Designing a minibinder against RimM, one swap at a time

The target is the ribosome maturation factor RimM from a member of the Gemmatimonadota, possibly a single domain of it.

Target sequence: MAGDEPPFLIVGTVQKPHGIKGELFVRLDTDRPGAAFAPGRVLRLGTADGNPLESGVLTIERARPFKGGMLVKALEFTGRSPAQDEIRGRALLVPRGEAQALEEGEVFYHQLLGMRVMTEAEGEVGVVTDLYEAPSGPLLAVRRAERGELLIPFVQQMIRRIDAAEGVLELDLPAGLLEL

Starting binder sequence: QKEFLKEIKEMLKKGKRENYDKPVRFNSEGQEELAEKFLKIFQPKNKSPKERRKGILQFYRDILKGKR

Folding the sequences together gives this model.
Amino acid sequence: MAGDEPPFLIVGTVQKPHGIKGELFVRLDTDRPGAAFAPGRVLRLGTADGNPLESGVLTIERARPFKGGMLVKALEFTGRSPAQDEIRGRALLVPRGEAQALEEGEVFYHQLLGMRVMTEAEGEVGVVTDLYEAPSGPLLAVRRAERGELLIPFVQQMIRRIDAAEGVLELDLPAGLLEL
Amino acid sequence: QKEFLKEIKEMLKKGKRENYDKPVRFNSEGQEELAEKFLKIFQPKNKSPKERRKGILQFYRDILKGKR
Repeated sequence: MAGDEPPFLIVGTVQKPHGIKGELFVRLDTDRPGAAFAPGRVLRLGTADGNPLESGVLTIERARPFKGGMLVKALEFTGRSPAQDEIRGRALLVPRGEAQALEEGEVFYHQLLGMRVMTEAEGEVGVVTDLYEAPSGPLLAVRRAERGELLIPFVQQMIRRIDAAEGVLELDLPAGLLEL
Repeated sequence: QKEFLKEIKEMLKKGKRENYDKPVRFNSEGQEELAEKFLKIFQPKNKSPKERRKGILQFYRDILKGKR
């Protein structure tokens, strides 16, 4: 199949439901559990061989060490439910690029794609479709429904907030840009 | 103008990031100058749309040459 490096890395395995508040006991398969299970991380469900399922994610709300593994609370489970039993034995996957810990001032490329671009003045402007690494700096491609595409510097001065969980990129854009 | 933007994007394709492997940094050294240059395109606020479009096209040309 793919003869190269796998596109996903296994960071843990769901062992069992824990308690009545939607927690899962997870066996660790990474030496960086703090990063892998940090709040806001989105982990994809997969097979024990590390192949992603067609659907299914856990969005980490919180995690803490427990009996040599991790107790994980994901947003997808608010309490004990049969759905938790259905994911016993599933691997928790990160894309290979996300295995790195993010530093302040960083965001993963895959998180940017498809983000809804919002501004305070105009509301929703468009959707991120590409990122280009130009010699002078990164440019974000934003496709708009009713107007031409914009190429905007993707730099801290333009960024009000990045919300990877909600897929929202809030930008501070100069007046007059959106009228082009 | 649309043909010029298409040409700019074609030249930028070598730098297109298509891979999950690395984060995108948005607080790198030197980016303040890029941001300032971009913002100046839209000042003063009574600048015409035609002047702004001309400035944007020049900004893209400068970026391709590595100018700040």

Nothing here was tested at the bench: the structures, the contacts and every effect on binding are a model's predictions.

1. The first variant made one swap in the starting design, F38M. F38 sits on the binder's second helix, where its ring lay against the target's P153, M158, P174 and L177. Predicted binding was weaker, so F38 stayed. The new methionine still reached P153, M158 and P174 but no longer met L177, and the salt bridge between the binder's R52 and the target's E179 disappeared as well. A likely reason is that a slim, flexible chain covers this greasy patch less fully than a flat aromatic ring.

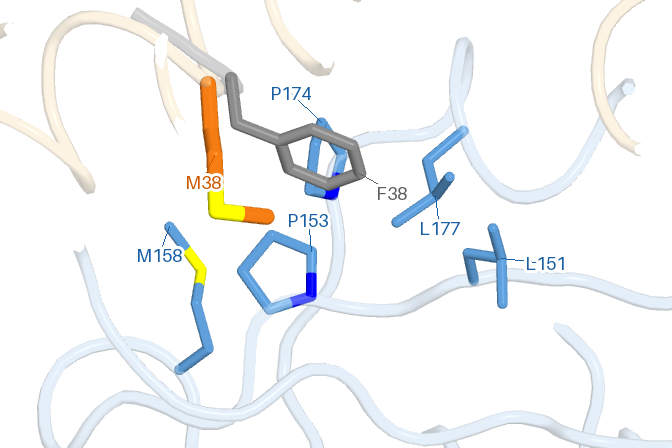
Close-up of F38M, with the old side chain in gray, the new one in orange and the target's L151, P153, M158, P174 and L177 in blue. Here and below, any dashes link polar atoms that lie close in one sampled model; the discussion ignores those that don't recur across predictions.

2. Next came R53F, on the third helix. R53 had only a marginal contact with the target's L180. Predicted affinity hardly moved, and the baseline was kept. The phenylalanine made the same marginal contact as the arginine had. With so little touching the target before or after, a large change in chemistry probably had little to act on.

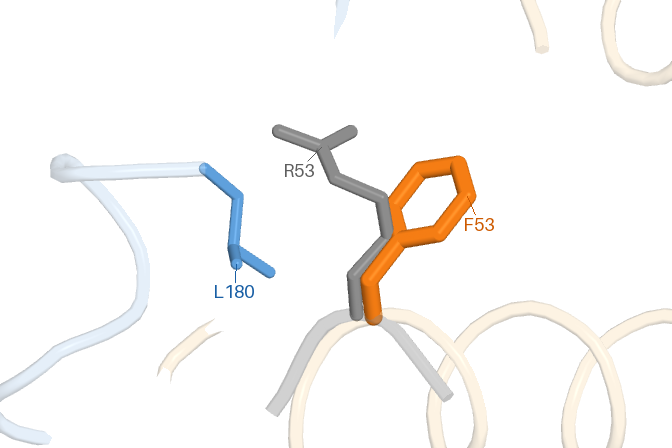
Close-up of R53F beside the target's L180.

3. This variant carried two swaps on the second helix, F38I and F42L. F38 covered P153, M158, P174 and L177, while F42 lay against P174, G176, L177 and L180. The modelled interface deteriorated sharply, and both phenylalanines were retained. I38 kept only P153 and M158, and L42 lost L180. Nearby, the binder's R52 lost its contacts with E179 and L180. Both new residues are greasy, so the likelier problem is lost size and aromatic surface, though the pair can't show which swap cost more.

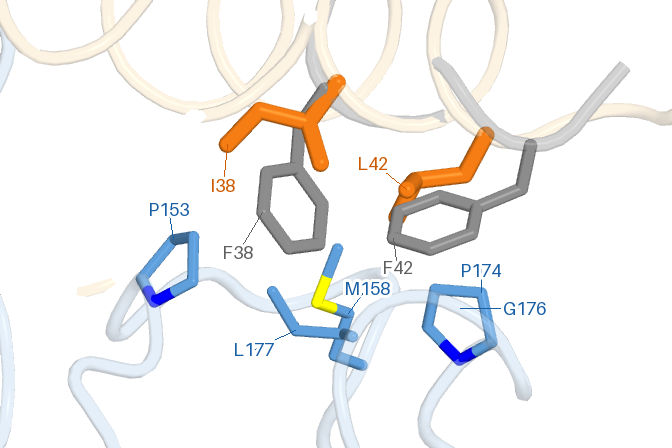
Close-up of F38I and F42L near the target's P153, M158, P174, G176 and L177, with the old binder laid onto the new pose.

4. I8F enlarged a residue on the first helix. I8 had brushed the target's L151 and little else. The variant scored level with the baseline, which was left unchanged. F8 did settle against both L139 and L151, so the ring found greasy neighbors. The contacts don't explain why this extra coverage brought no predicted gain.

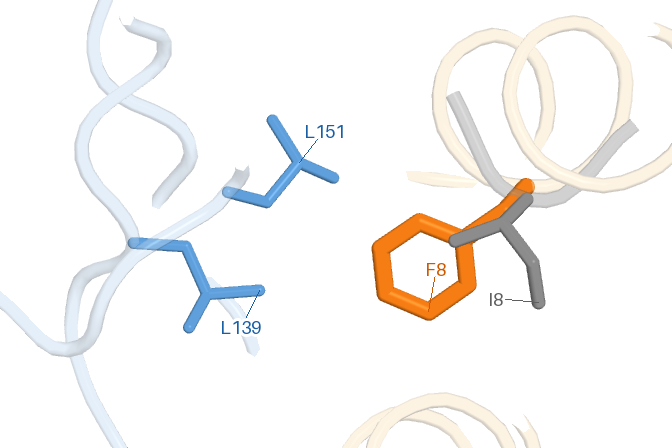
Close-up of I8F with the target's L139 and L151.

5. R17T changed the loop after the first helix. R17 had no steady contact with the target. The modelled interaction was about as strong as before, and R17 remained. T17 came near Y109 and E133 without a firm hold on either. Around it, the binder's R25 lost a salt bridge with E103, while Y20 and G66 gained hydrogen bonds to H110 and S136. These small gains and losses may roughly cancel.

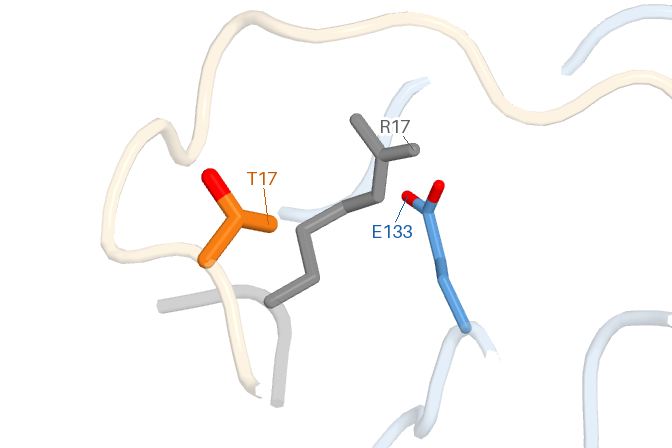
Close-up of R17T near the target's E133, with the old binder laid onto the new pose.

6. K13R exchanged one positive side chain for another on the first helix. K13 had only grazed the target's Y132. Predicted binding was essentially unchanged, so the lysine stayed. R13 skimmed Y132 and E133 without forming a salt bridge. Since the charge was the same and the contact still slight, a flat result is unsurprising.

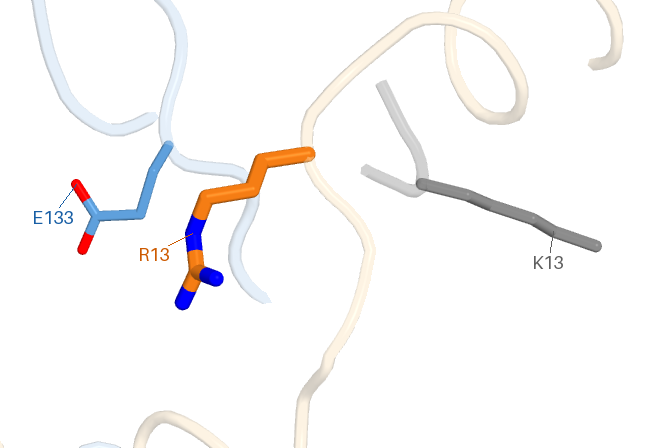
Close-up of K13R near the target's E133, with the old binder laid onto the new pose.

7. L39Y placed an aromatic residue on the second helix, where L39 had rested on the target's M158 and P174. Its score was close to the baseline's, and L39 was kept. Y39 held both of those contacts, added L173, and formed a side-chain hydrogen bond to the backbone of D172. Elsewhere, the binder's L5 lost L151 and R52 lost L180. Those losses may have offset the local gains.

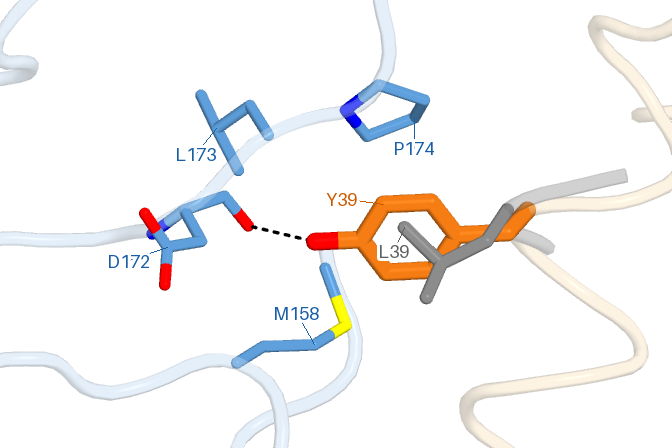
Close-up of L39Y with the target's M158, D172, L173 and P174.

8. G15H gave a side chain to a position near the end of the first helix, where G15 had made no steady contact with the target. Predicted affinity rose, and H15 was carried into the new baseline. The histidine lay against E133, A134 and P135. Its side chain hydrogen-bonded to the backbone of E133, and its own backbone bonded to that of the same residue. The likely reason is that a polar ring can both cover surface and make a hydrogen bond, neither of which glycine's lone hydrogen can do.

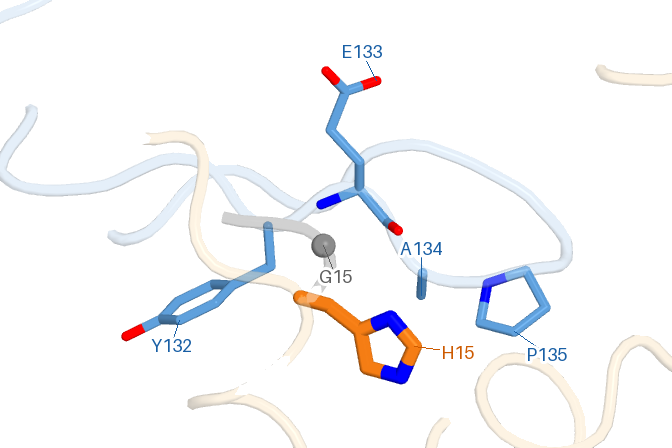
Close-up of G15H with the target's Y132, E133, A134 and P135.

9. Two swaps were made together on that new baseline: H15I and P23H. H15 held E133, A134 and P135 as just described, while P23, on the binder's first strand, touched E106 and F108. The modelled interaction became far weaker, so H15 and P23 both stayed. I15 had no steady contact with the target, whereas H23 kept the contacts proline had made. The binder's K16 also lost its salt bridge with D130. Losing the histidine's hydrogen bonds, which isoleucine's side chain cannot replace, probably hurt, but the part played by P23H remains unknown.

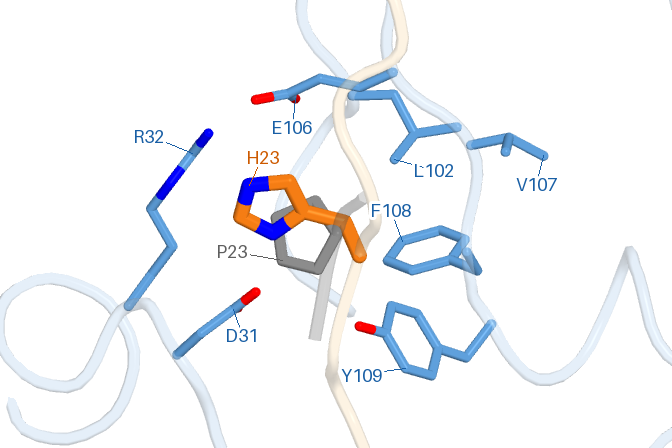
Close-up of P23H, with the target's E106, F108 and Y109 among the residues drawn and the old binder laid onto the new pose.

10. K22F put a large greasy ring in the loop just before the first strand. K22 had only skirted the target's F108 and Y109. The variant scored below the baseline, and the lysine was retained. F22 came no closer to those two aromatic residues than K22 had. One plausible cost is a greasy ring left largely without a partner, although the binder's L12 also lost its contact with L139.

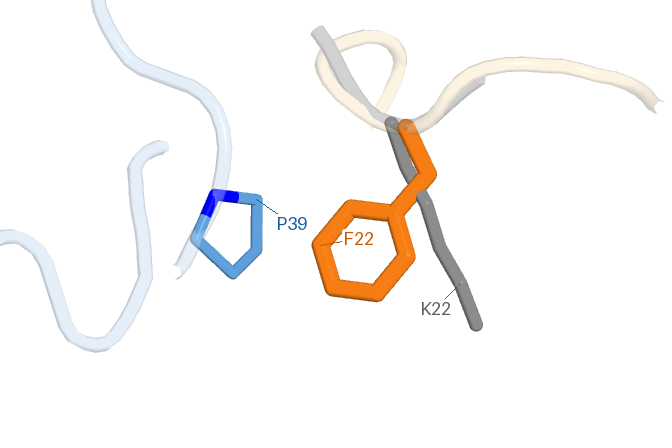
Close-up of K22F near the target's P39, with the old binder laid onto the new pose.

11. F26N altered the loop that follows the first strand. F26 was among the most connected residues in the binder: it touched L102, G105, E106, V107, F154, V155, Q156, I159 and I162, and its backbone bonded to those of G105 and Q156. Predicted binding weakened, and F26 stayed. N26 kept F154, V155, I159 and the backbone bond to Q156, but lost the rest. A small polar side chain is probably a poor substitute for a ring in such greasy surroundings.

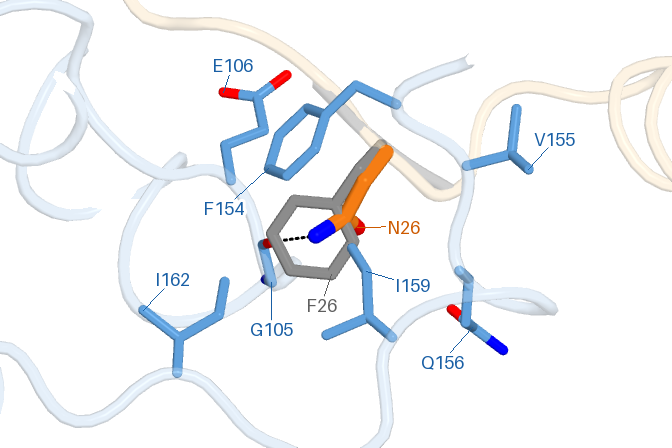
Close-up of F26N with the target's G105, E106, F154, V155, Q156, I159 and I162.

12. L12F enlarged a first-helix residue that had rested on the target's Y132 and L139. There was no real shift in predicted affinity, so L12 remained. F12 kept both contacts and added A134 and L151. At the same time, on the binder's other helices, F38 lost P174, F42 lost L180 and R52 lost its salt bridge with E179. The wider local coverage may have been paid for by this looser grip elsewhere.

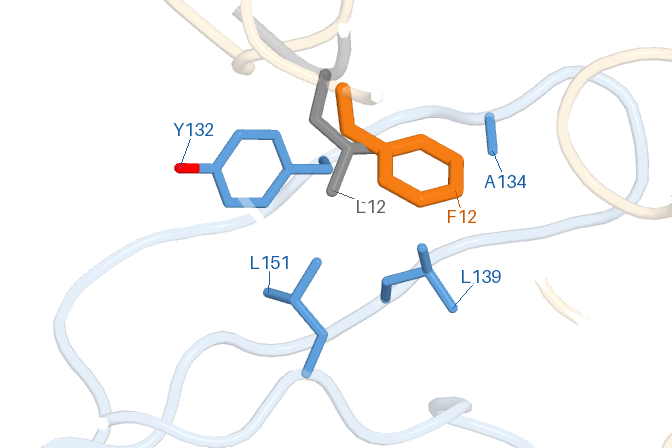
Close-up of L12F with the target's Y132, A134, L139 and L151.

13. F26I and F38H were tried together. F26 had the broad set of contacts described above, and F38 covered P153, M158, P174 and L177. The modelled interface became much worse, and both phenylalanines were kept. I26 retained only F154, Q156 and I159 and lost both backbone bonds, while H38 had no steady contact with the target. Isoleucine is greasy but smaller than phenylalanine, and histidine is more polar, so each may fall short in its own way. The damage can't be divided between them.

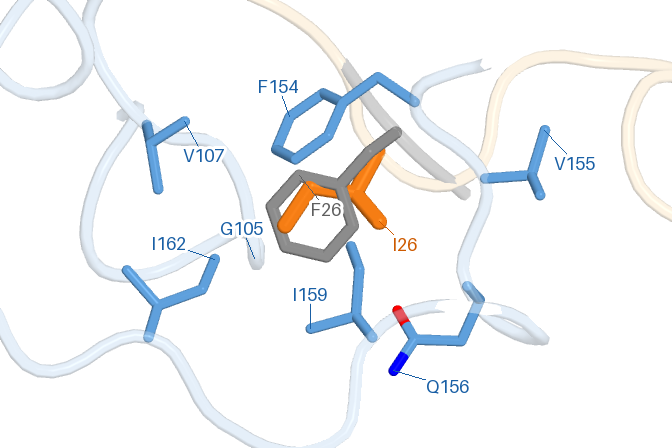
Close-up of F26I with the target's G105, V107, F154, V155, Q156, I159 and I162.

14. R52F removed a charge from the third helix, where R52 formed a salt bridge with the target's E179. Predicted binding stayed about the same, and the arginine was kept. F52 gave up the salt bridge and lay against G176 instead, while the binder's F38 and F42 each lost one contact. The new greasy contact may roughly make up for the lost charge pairing.

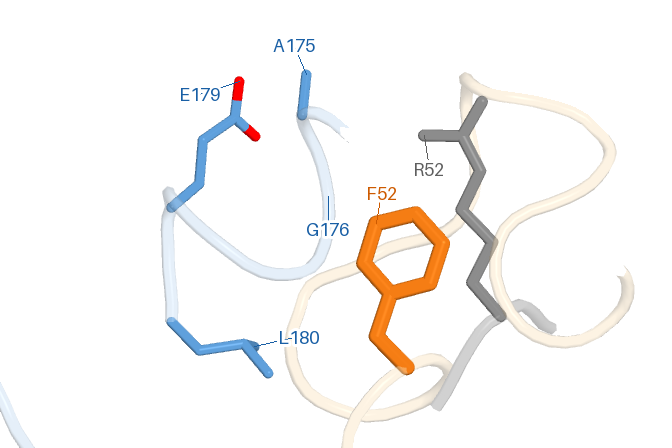
Close-up of R52F with the target's A175, G176, E179 and L180.

15. F38M returned, this time with I63A on the third helix. F38 made its usual four contacts; I63 touched A134, S136, G137 and L139, and its backbone bonded to that of S136. The pair scored on a par with the baseline, which did not change. M38 kept only P153 and M158. A63 lost its side-chain contacts but retained the backbone bond. The contacts don't explain why so much lost coverage had so little predicted cost.

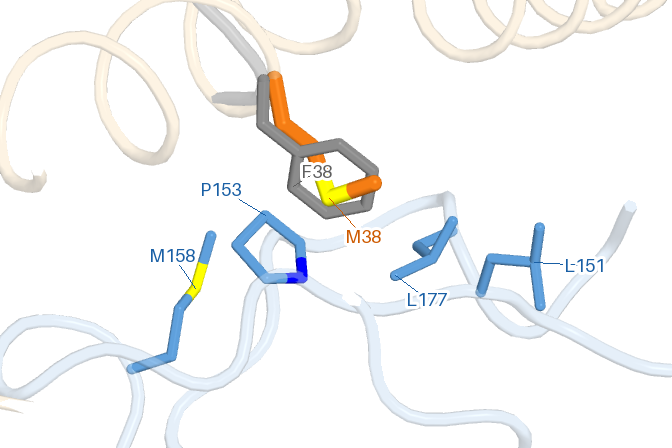
Close-up of F38M near the target's L151, P153, M158 and L177, with the old binder laid onto the new pose.

16. Q31A and L39F were paired on the second helix. Q31 touched the target's V155, and L39 rested on M158 and P174. The modelled interaction grew stronger, so A31 and F39 joined H15 in the baseline. A31 still met V155, while F39 held M158 and P174 and added L173. The larger aromatic surface at position 39 may have helped, but the two swaps were never separated.

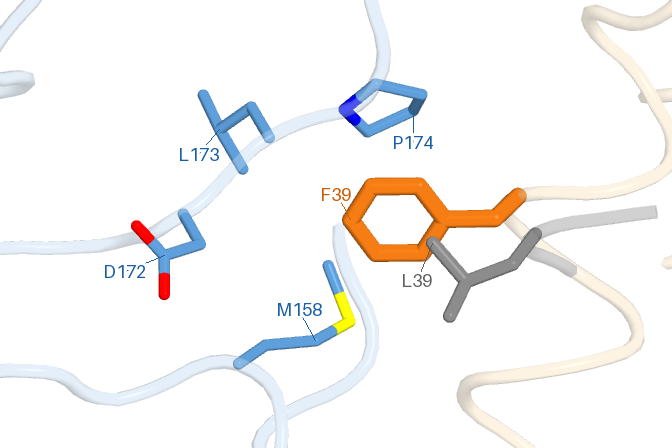
Close-up of L39F with the target's M158, D172, L173 and P174.

17. E32L replaced a charged residue on the second helix. E32 lay against the target's Q157, and its backbone formed a hydrogen bond to that residue. The variant fell below the baseline in predicted affinity, and E32 stayed. L32 still touched Q157, but the hydrogen bond was gone. Leucine's greasy side chain is also a poorer match for a polar glutamine, which may have contributed.

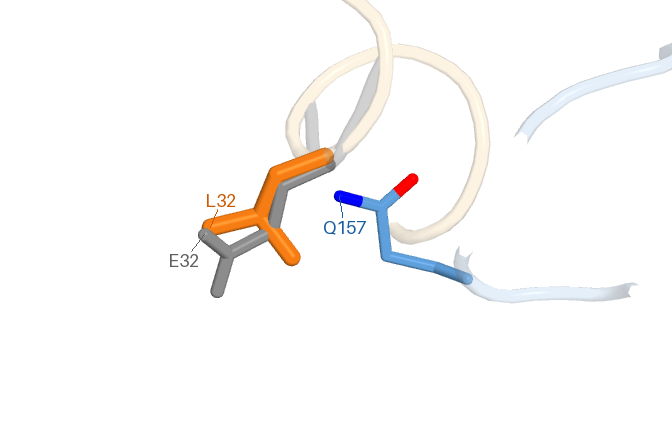
Close-up of E32L beside the target's Q157.

The overall best design is therefore the start plus G15H, Q31A and L39F. Its predicted binding is far stronger than the starting design's, and the model is confident in its interface.

Final binder sequence: QKEFLKEIKEMLKKHKRENYDKPVRFNSEGAEELAEKFFKIFQPKNKSPKERRKGILQFYRDILKGKR

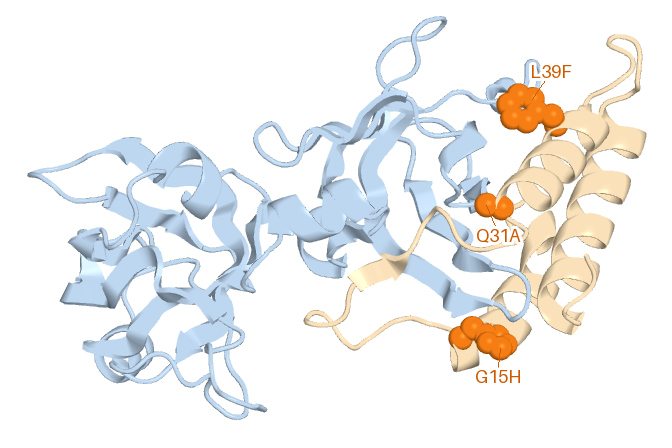
The whole final complex, with the target in pale blue, the binder in pale orange and the side chains that differ from the start as orange spheres.

What this target wants from a binder

The predictions favor a broad aromatic surface on the second helix, set against the target's P153, M158, P174 and L177. F38 is the best-supported part of it: methionine there was worse alone, though tolerated beside I63A, and isoleucine and histidine appeared only in pairs that did far worse. F42 probably belongs to the same surface, but was tested only alongside F38I. At position 39, phenylalanine came with a gain when paired with Q31A, while tyrosine made no difference on an earlier baseline.

F26 should stay a large greasy ring among F154, V155, I159 and I162. Asparagine weakened the prediction, and isoleucine was part of a pair that did far worse. Position 15 favors histidine, which can bond to the backbone of E133. Glycine scored lower, and isoleucine fared badly in a pair. At position 32, glutamate suits polar Q157 better than leucine does.

Extra greasy bulk is no sure gain. It changed little at positions 8, 12, 52 and 53, and it hurt at 22, where the ring found no firm contact. The predictions favor keeping the rings that already cover greasy surface, and adding polar groups where the target's backbone can be reached.